# Side-chain replacements in a minibinder against an Rrf2 family regulator

The target was an Rrf2 family transcriptional regulator from candidate division WOR_3 bacterium SM23_60.

Target sequence: MKLMTRSRYAIRALLELAKQPPGEVLSLSIIAKRQRIKPNYLEQILFRLRQANLIKGKKGPGGGFFLARDPKKIRLKDIFDSVGETTAPLQCLLGKADKYCARVTPCPMQECWHELKSELDLFFSKHTLNDMCSRKTTLKKE

Starting binder sequence: MSNEEILEEILKFHERQVKIAIKHIEKHKASEEEAIEFFESAGEIFDFLLDIPEYSIKMEEEEEEED

Co-folded model of the target and the binder:
Amino acid sequence: MKLMTRSRYAIRALLELAKQPPGEVLSLSIIAKRQRIKPNYLEQILFRLRQANLIKGKKGPGGGFFLARDPKKIRLKDIFDSVGETTAPLQCLLGKADKYCARVTPCPMQECWHELKSELDLFFSKHTLNDMCSRKTTLKKE
Amino acid sequence: MSNEEILEEILKFHERQVKIAIKHIEKHKASEEEAIEFFESAGEIFDFLLDIPEYSIKMEEEEEEED
């Protein structure tokens, strides 16, 4: 299982919505197909994004989802927090914890872990969905 | 932010992660096993960051079709 899978799929779904002209929506099925995400899993992610006011839904024929905010105002941290992921899984990748854990006492390397997490949190707070929107514009040469 | 600018930011972030790891490995005299686990963690974070921008599948082939 890849690290931060919920955040990965959430960002991919939001990028699909960000590519749409203002006022246009995308259905769950189209997003799932384009990003190759299982519909049931995507539905759970979209629910969380909606609860966090990052997207809105439109009911009825031709309905779907659209961004609730300008991509420039959606930080990566907002997305990460919305899907309830934590950086705790990174600590599970420290095989030493199983051997010398550290069941009661942090190992000397825990300080490094905290610095790695701090740098990641800073990156997520600094960058936005818009920064991730690389619109293949270089492909048109215009 | 251009494709090149966001990629550069991601590369700078990874470089900082590697420097942090090296600093702690040396300071705490980490075992080889501990060092590998830190670098693997940094690598997984790097893979995640590289995967989320839209440019990761940018294909120049569309430009060739226009030629």
């Amino acid at each position: 299982m890849k690290l931060m899978t919920r955040s990965r799929y959430a960002i991919r779904a939001l990028l699909e919505l960000a590519k749409q002209p203002p006022g246009e929506v995308l259905s769950l099925s189209i997003i799932a197909k384009r990003q190759r995400i299982k519909p049931n899993y995507l539905e759970q992610i979209l629910f969380r994004l909606r609860q966090a006011n990052l997207i809105k839904g439109k009911k009825g024929p031709g309905g779907g989802f659209f961004l609730a905010r300008d991509p420039k105002k959606i930080r990566l941290k907002d997305i990460f927090d919305s899907v309830g992921e934590t950086t705790a899984p990174l600590q599970c990748l420290l095989g030493k914890a199983d051997k010398y854990c550290a069941r009661v006492t942090p190992c000397p390397m825990q300080e490094c872990w905290h610095e790695l997490k701090s740098e990641l949190d800073l990156f997520f707070s600094k960058h936005t969905l818009n920064d991730m929107c690389s619109r293949k514009t270089t492909l048109k040469k215009e | 932010m251009s494709n090149e600018e966001i990629l550069e930011e991601i590369l700078k972030f990874h470089e900082r992660q590697v420097k942090i790891a090296i600093k702690h490995i040396e300071k705490h005299k980490a075992s080889e096993e501990e060092a590998i686990e830190f670098f693997e963690s940094a690598g997984e974070i790097f893979d995640f960051l590289l995967d989320i921008p839209e440019y990761s599948i940018k294909m120049e082939e569309e430009e060739e079709e226009e030629d």

All structures and outcomes here were computed predictions, and none was confirmed by experiment.

## Step 1: Met1 to His

The binder's first residue, Met1, lay against target His127 and Asp131. Replacing it with His was predicted to impair binding severely, and the variant could not be placed reliably on the target. A flexible methionine may have fitted this edge better than a polar ring, though its contacts hardly explained so large a loss.

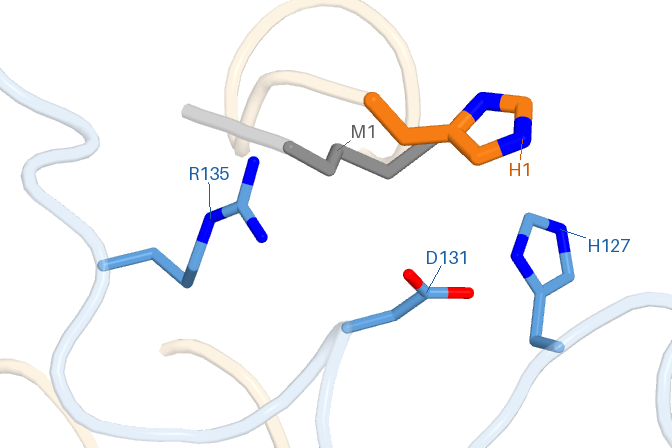
Binder Met1 to His near target His127, Asp131 and Arg135, with the old side chain gray, the new one orange and target residues blue. The close-ups each come from a single predicted structure, whose polar contacts are dashed; the discussion ignores those that don't recur across predictions.

## Step 2: Phe48 to His

Phe48, on the binder's second helix, nestled among target Met4, Ser7, Arg8 and Phe124. With His there, predicted binding was greatly impaired, and no dependable complex emerged. Histidine kept a flat ring but was smaller and more polar, so this pocket probably needed nonpolar bulk.

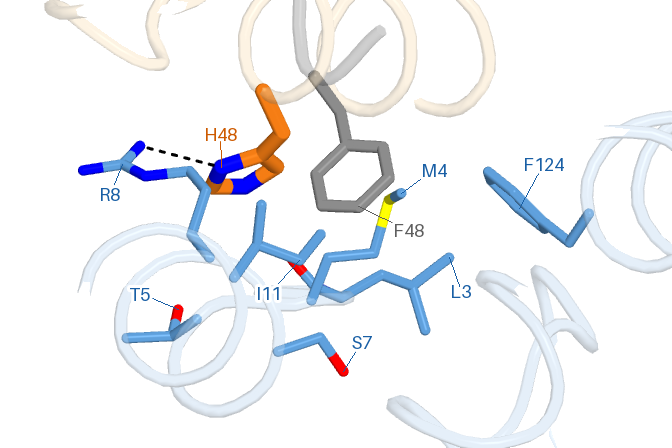
Binder Phe48 to His among target Met4, Ser7, Arg8 and Phe124.

## Step 3: Phe13 to Tyr

On the binder's first helix, Phe13 touched target Glu119, Leu120 and Phe123. Tyr was predicted to leave binding about the same and was not kept. The new ring met the same partners, while binder Ile45 gained contact with target Leu120. The added hydroxyl apparently found room but offered no advantage.

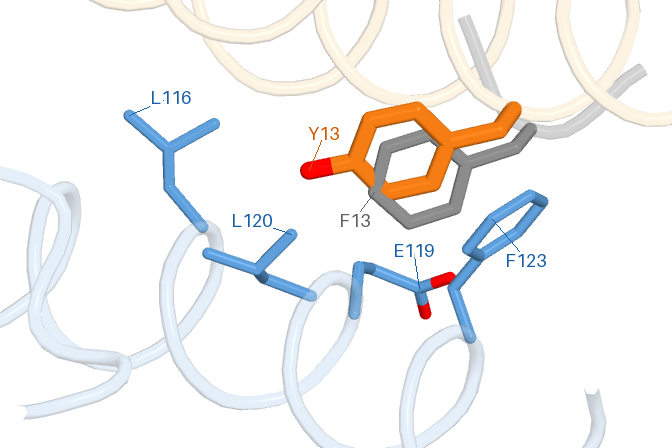
Binder Phe13 to Tyr beside target Glu119, Leu120 and Phe123.

## Step 4: Ile10 to Leu

Binder Ile10, in the first helix, only grazed target Phe123. Its isomer Leu was predicted to impair binding sharply, leaving the binder's placement uncertain. The faint target contact did not explain this; moving the side chain's branch point may have disturbed the binder's own packing.

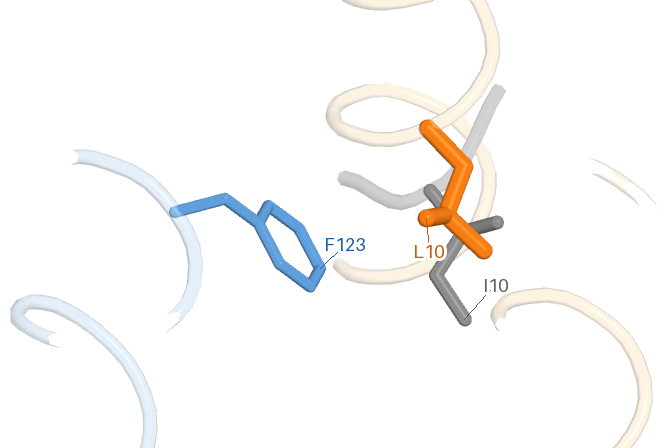
Binder Ile10 to Leu next to target Phe123.

## Step 5: Ile6 to Ala

One helical turn earlier, binder Ile6 rested on target His127 and Met132. Shortening it to Ala was predicted to impair binding heavily. No reliable bound arrangement was found, plausibly because a methyl group could not cover the surface that isoleucine had buried.

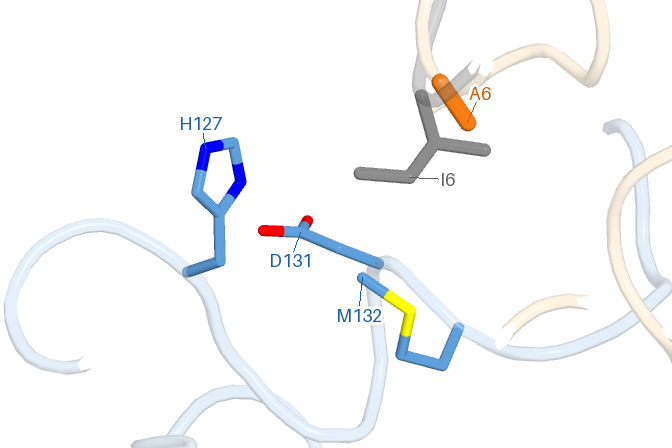
Binder Ile6 to Ala with target His127, Asp131 and Met132.

## Step 6: Glu34 to Arg

Glu34, in the binder's second helix, made only glancing contact with target Met109. Reversing its charge with Arg greatly impaired predicted binding, and the modelled complex was unreliable. Repulsion from nearby target Lys96 was one possible cause, but the original contact gave no clear explanation.

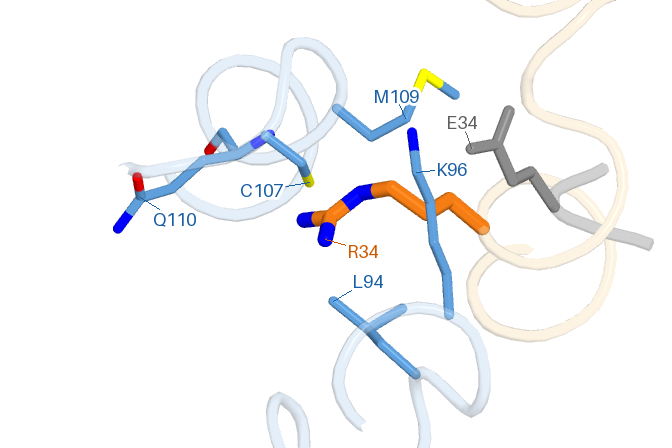
Binder Glu34 to Arg, overlaid on the earlier design's pose, near target Lys96, Met109 and Gln110.

## Step 7: Asp51 to Asn

Further along the second helix, binder Asp51 formed salt bridges with target Arg8 and Arg12. Asn, similar in shape but neutral, was predicted to impair binding. It merely brushed the arginines, and the binder shifted, with its Glu54 losing a salt bridge to target Lys19 and a backbone hydrogen bond to target Met132. The negative charge seemed to hold this end of the helix in place.

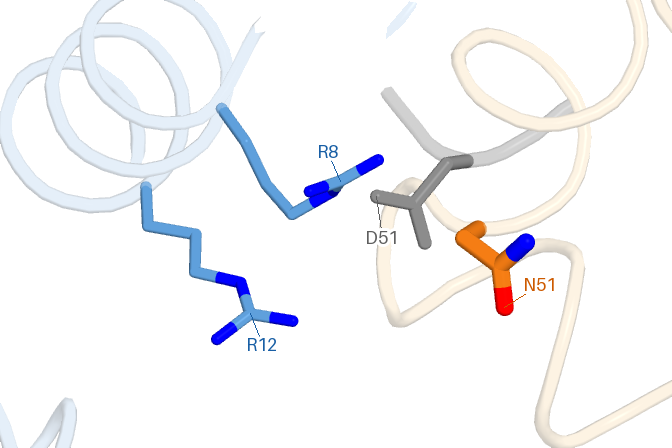
Binder Asp51 to Asn facing target Arg8 and Arg12.

## Step 8: Ile52 to Val and Glu62 to Phe

Binder Ile52, at the end of the second helix, contacted target Ile11 and Met132, whereas Glu62, in the binder's third helix, had no lasting target partner. Replacing them with Val and Phe, respectively, was predicted to impair binding.

Val52 still reached target Ile11 but not Met132, and Phe62 found no steady contact. The binder also moved, breaking the salt bridge from its Asp51 to target Arg12. The shorter valine was the likelier cause, although neither replacement was tried alone.

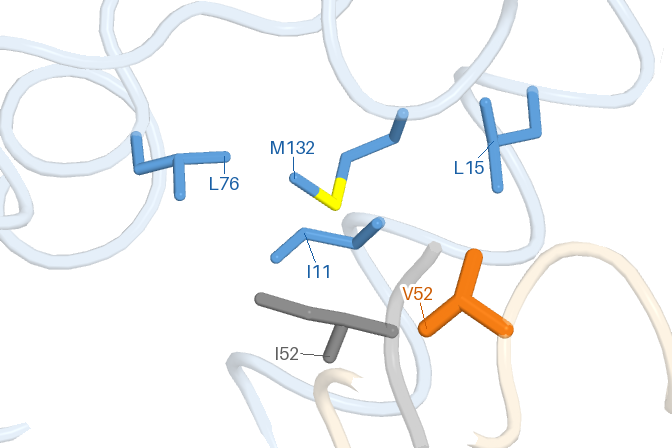
Binder Ile52 to Val amid target Ile11, Leu15, Leu76 and Met132.

## Step 9: Ile10 to Ala and Glu34 to Lys

Binder Ile10 and Glu34, which lightly touched target Phe123 and Met109 respectively, became Ala and Lys. The pair was predicted to impair binding severely and yielded no trustworthy complex. Both positions had already been sensitive, so altered internal packing, charge reversal or both could have been responsible.

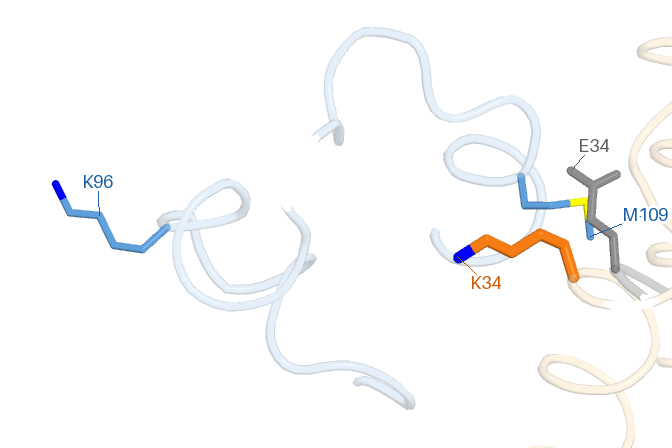
Binder Glu34 to Lys near target Lys96 and Met109.

## Step 10: Phe38 to His

From the binder's second helix, Phe38 pressed against target Met109 and Cys112. Predicted binding was strongly impaired when His took its place, and the binding geometry became uncertain. In this sequence context, a polar ring was perhaps a poor substitute against those sulfur-containing side chains. The starting design remained the running best.

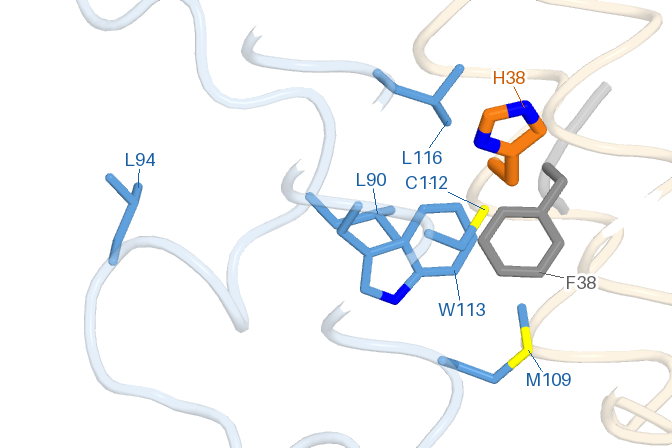
Binder Phe38 to His beside target Met109, Cys112, Trp113 and Leu116.

## Step 11: Ser2 to Asn and Ser41 to Gln

Ser2, in the binder's opening loop, had no steady target contact, and Ser41, in its second helix, skimmed target Leu93 and Trp113. Replacing them with Asn and Gln was predicted to improve binding, and this variant became the running best.

Gln41 packed against target Leu90 and Trp113, while Asn2 only brushed target Thr137. Binder Ile45 and Ile52 also gained contact with target Leu120 and Leu76, respectively. The longer glutamine plausibly filled a gap that serine had left, but the paired replacement could not establish which residue earned the gain.

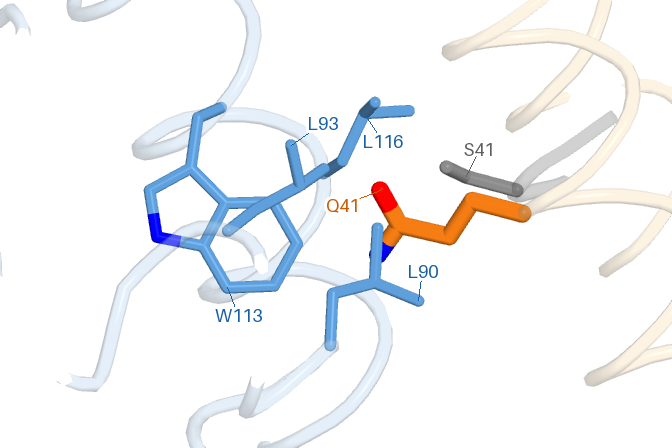
Binder Ser41 to Gln among target Leu90, Leu93, Trp113 and Leu116.

## Step 12: Ile10 to Leu

In the new running best, binder Ile10 still scarcely reached target Phe123. Leu, tried on this background, was predicted to impair binding drastically, again without a credible bound position. The repeat suggested that isoleucine's shape mattered for reasons beyond its target contact.

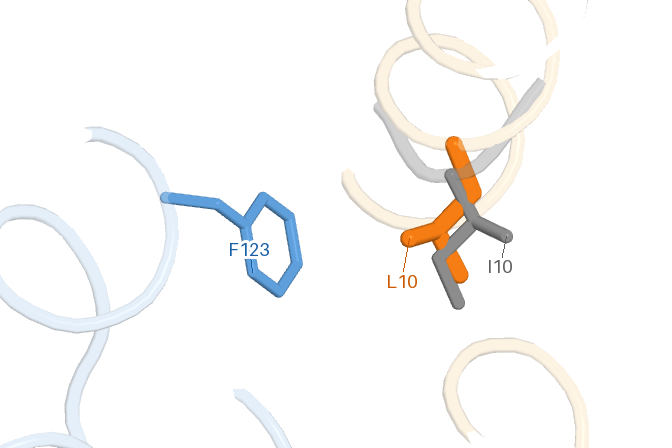
Binder Ile10 to Leu alongside target Phe123.

## Step 13: Glu9 to Asn

Binder Glu9, on the first helix, leaned on target His127. The replacement with Asn was predicted to impair binding greatly, and no placement was convincing. Asparagine's shorter reach, missing charge and weaker tendency to form helices could each have contributed.

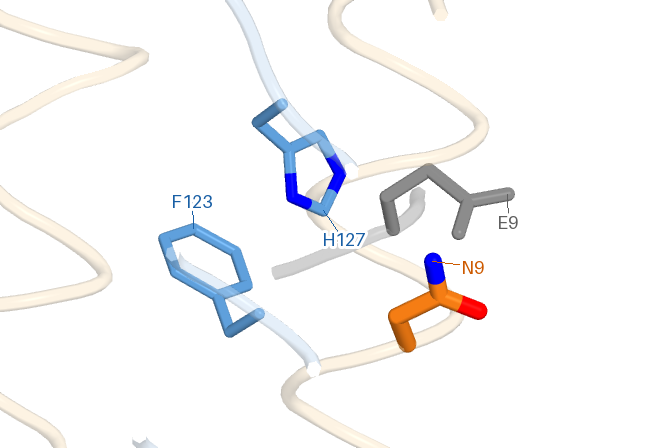
Binder Glu9 to Asn near target Phe123 and His127.

## Step 14: Phe13 to Met and Phe38 to His

Binder Phe13 sat against target Glu119, Leu120 and Phe123, and binder Phe38 against target Met109, Cys112 and Leu116. With Met and His in their respective places, predicted binding was essentially unchanged, so the running best stayed.

The binder shifted, and its Met13 kept target Glu119 and Phe123 but lost Leu120. His38 contacted target Met109, Cys112 and Trp113, hydrogen bonding to the tryptophan. That polar partner may explain why histidine was tolerated here, unlike in step 10. Whether Met13 or the inherited Asn2 and Gln41 enabled this remained unresolved.

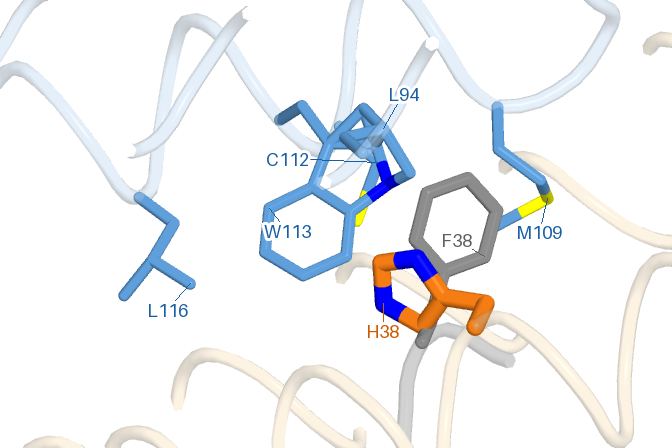
Binder Phe38 to His with target Met109, Cys112, Trp113 and Leu116.

## Step 15: Ala21 to Val

Ala21, in the binder's first helix, just reached target Cys112. Val was predicted to improve binding and joined Asn2 and Gln41 in the running best.

Val21 settled against target Leu116. On the binder's second helix, Glu37 gained contact with target Met109, Phe38 reached target Pro108, and Gln41 hydrogen bonded to the backbone of target Met109, although binder Ala30 and Ile52 lost contact with target Met109 and Leu76, respectively. A little more nonpolar volume probably filled a space and helped seat both helices.

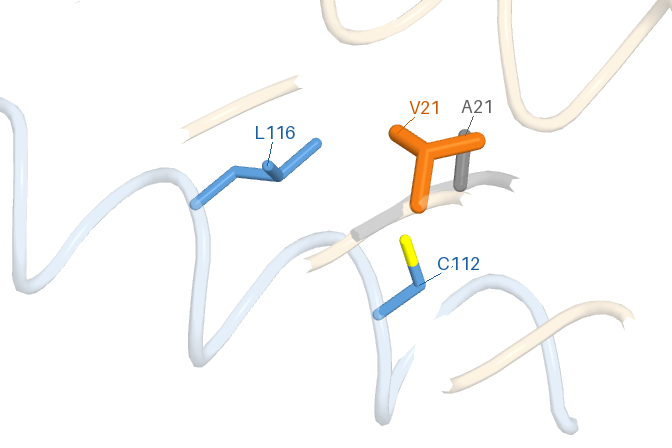
Binder Ala21 to Val beside target Cys112 and Leu116.

## Step 16: His28 to Glu and Asp51 to Ala

His28, late in the binder's first helix, touched target Pro108 and hydrogen bonded to target Glu111, while binder Asp51 paired with target Arg8 and Arg12. Changing them to Glu and Ala was predicted to impair binding severely.

Neither new residue held a target contact, and the binder moved, losing the salt bridge from its Lys27 to target Glu111. Removing the acid beside the arginines and adding one near a target glutamate were both plausible causes, and this step could not separate them.

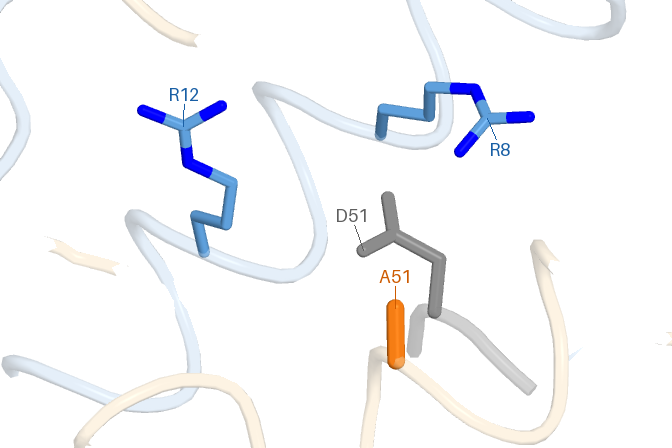
Binder Asp51 to Ala opposite target Arg8 and Arg12.

## Step 17: Lys27 to Gln and Leu49 to Lys

Binder Lys27 formed a salt bridge with target Glu111, and Leu49, on the binder's second helix, lay against target Leu120 and Phe123. Their replacement with Gln and Lys greatly impaired predicted binding, and the complex could not be modelled with confidence. Burying a charge on a hydrophobic patch was probably costly, though losing the salt bridge may also have mattered.

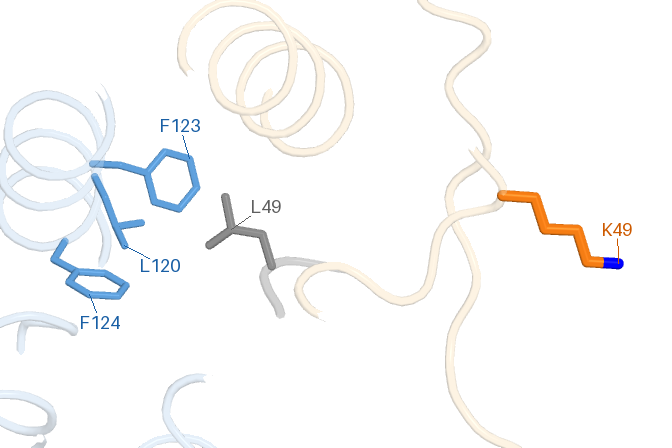
Binder Leu49 to Lys, overlaid on the earlier design's pose, near target Leu120, Phe123 and Phe124.

## Step 18: Asp51 to Tyr

Binder Asp51, still bridging target Arg8 and Arg12, was replaced with Tyr. This was predicted to impair binding by a wide margin. Tyr51 made no stable target contact, and as the binder shifted, its Pro53 and Glu54 parted from target Met132 and Lys19, respectively. As with Asn, the missing charge was a likely cause, perhaps compounded by the ring's bulk.

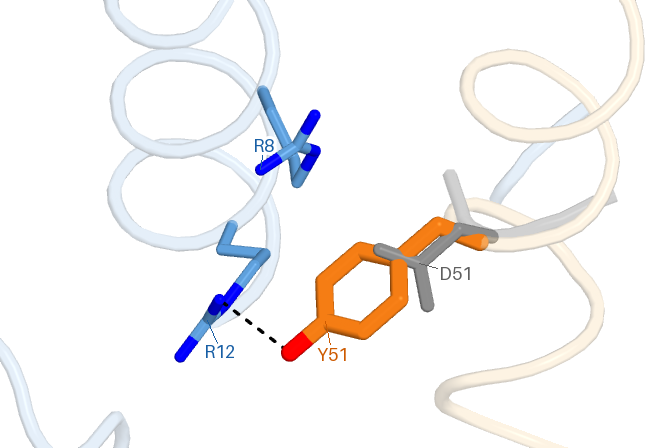
Binder Asp51 to Tyr next to target Arg8 and Arg12.

## The resulting design: Ser2 to Asn, Ala21 to Val and Ser41 to Gln

The overall best was the design from step 15. Its interface was modelled with confidence, and its replacements together were predicted to improve binding greatly over the start.

Final binder sequence: MNNEEILEEILKFHERQVKIVIKHIEKHKASEEEAIEFFEQAGEIFDFLLDIPEYSIKMEEEEEEED

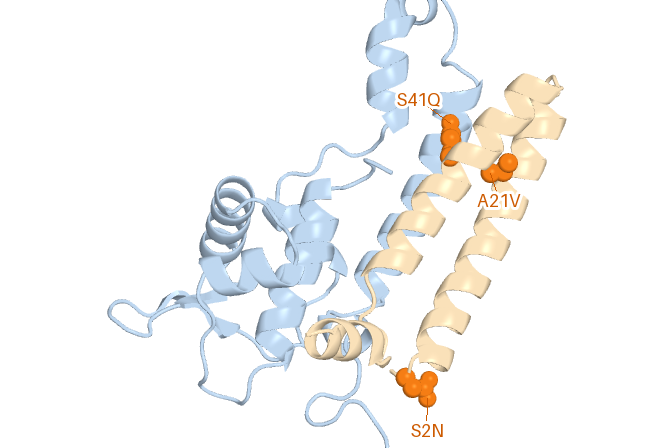
The whole final complex, with the target pale blue, the binder pale orange, and binder Asn2, Val21 and Gln41 as orange spheres.

## What this target wanted from a binder

The predictions favored a largely nonpolar face across two binder helices. Phe48 sat by target Met4 and Phe124, Ile6 and Ile52 on target Met132, and Phe13 and Leu49 on target Leu120 and Phe123. They also favored modest added reach: valine at binder position 21 against target Leu116, and glutamine at 41, tested only with Asn2, against target Trp113. Binder position 13 tolerated Tyr, whereas Phe38 gave way to His without cost only alongside other replacements.

Around this core, the predictions favored complementary charges, most clearly binder Asp51 against target Arg8 and Arg12. The final model also paired binder Glu54 with target Lys19, and binder Arg16, Lys23 and Lys27 with target Glu119, Glu115 and Glu111, respectively.

In the binder, the predictions argued against neutralizing Asp51, shrinking Ile6, putting His at position 48 and, on paired evidence only, shortening Ile52 or charging Leu49. They also favored keeping Met1, Glu9, Ile10 and Glu34, where sparse target contact did not mean that a residue was free to change.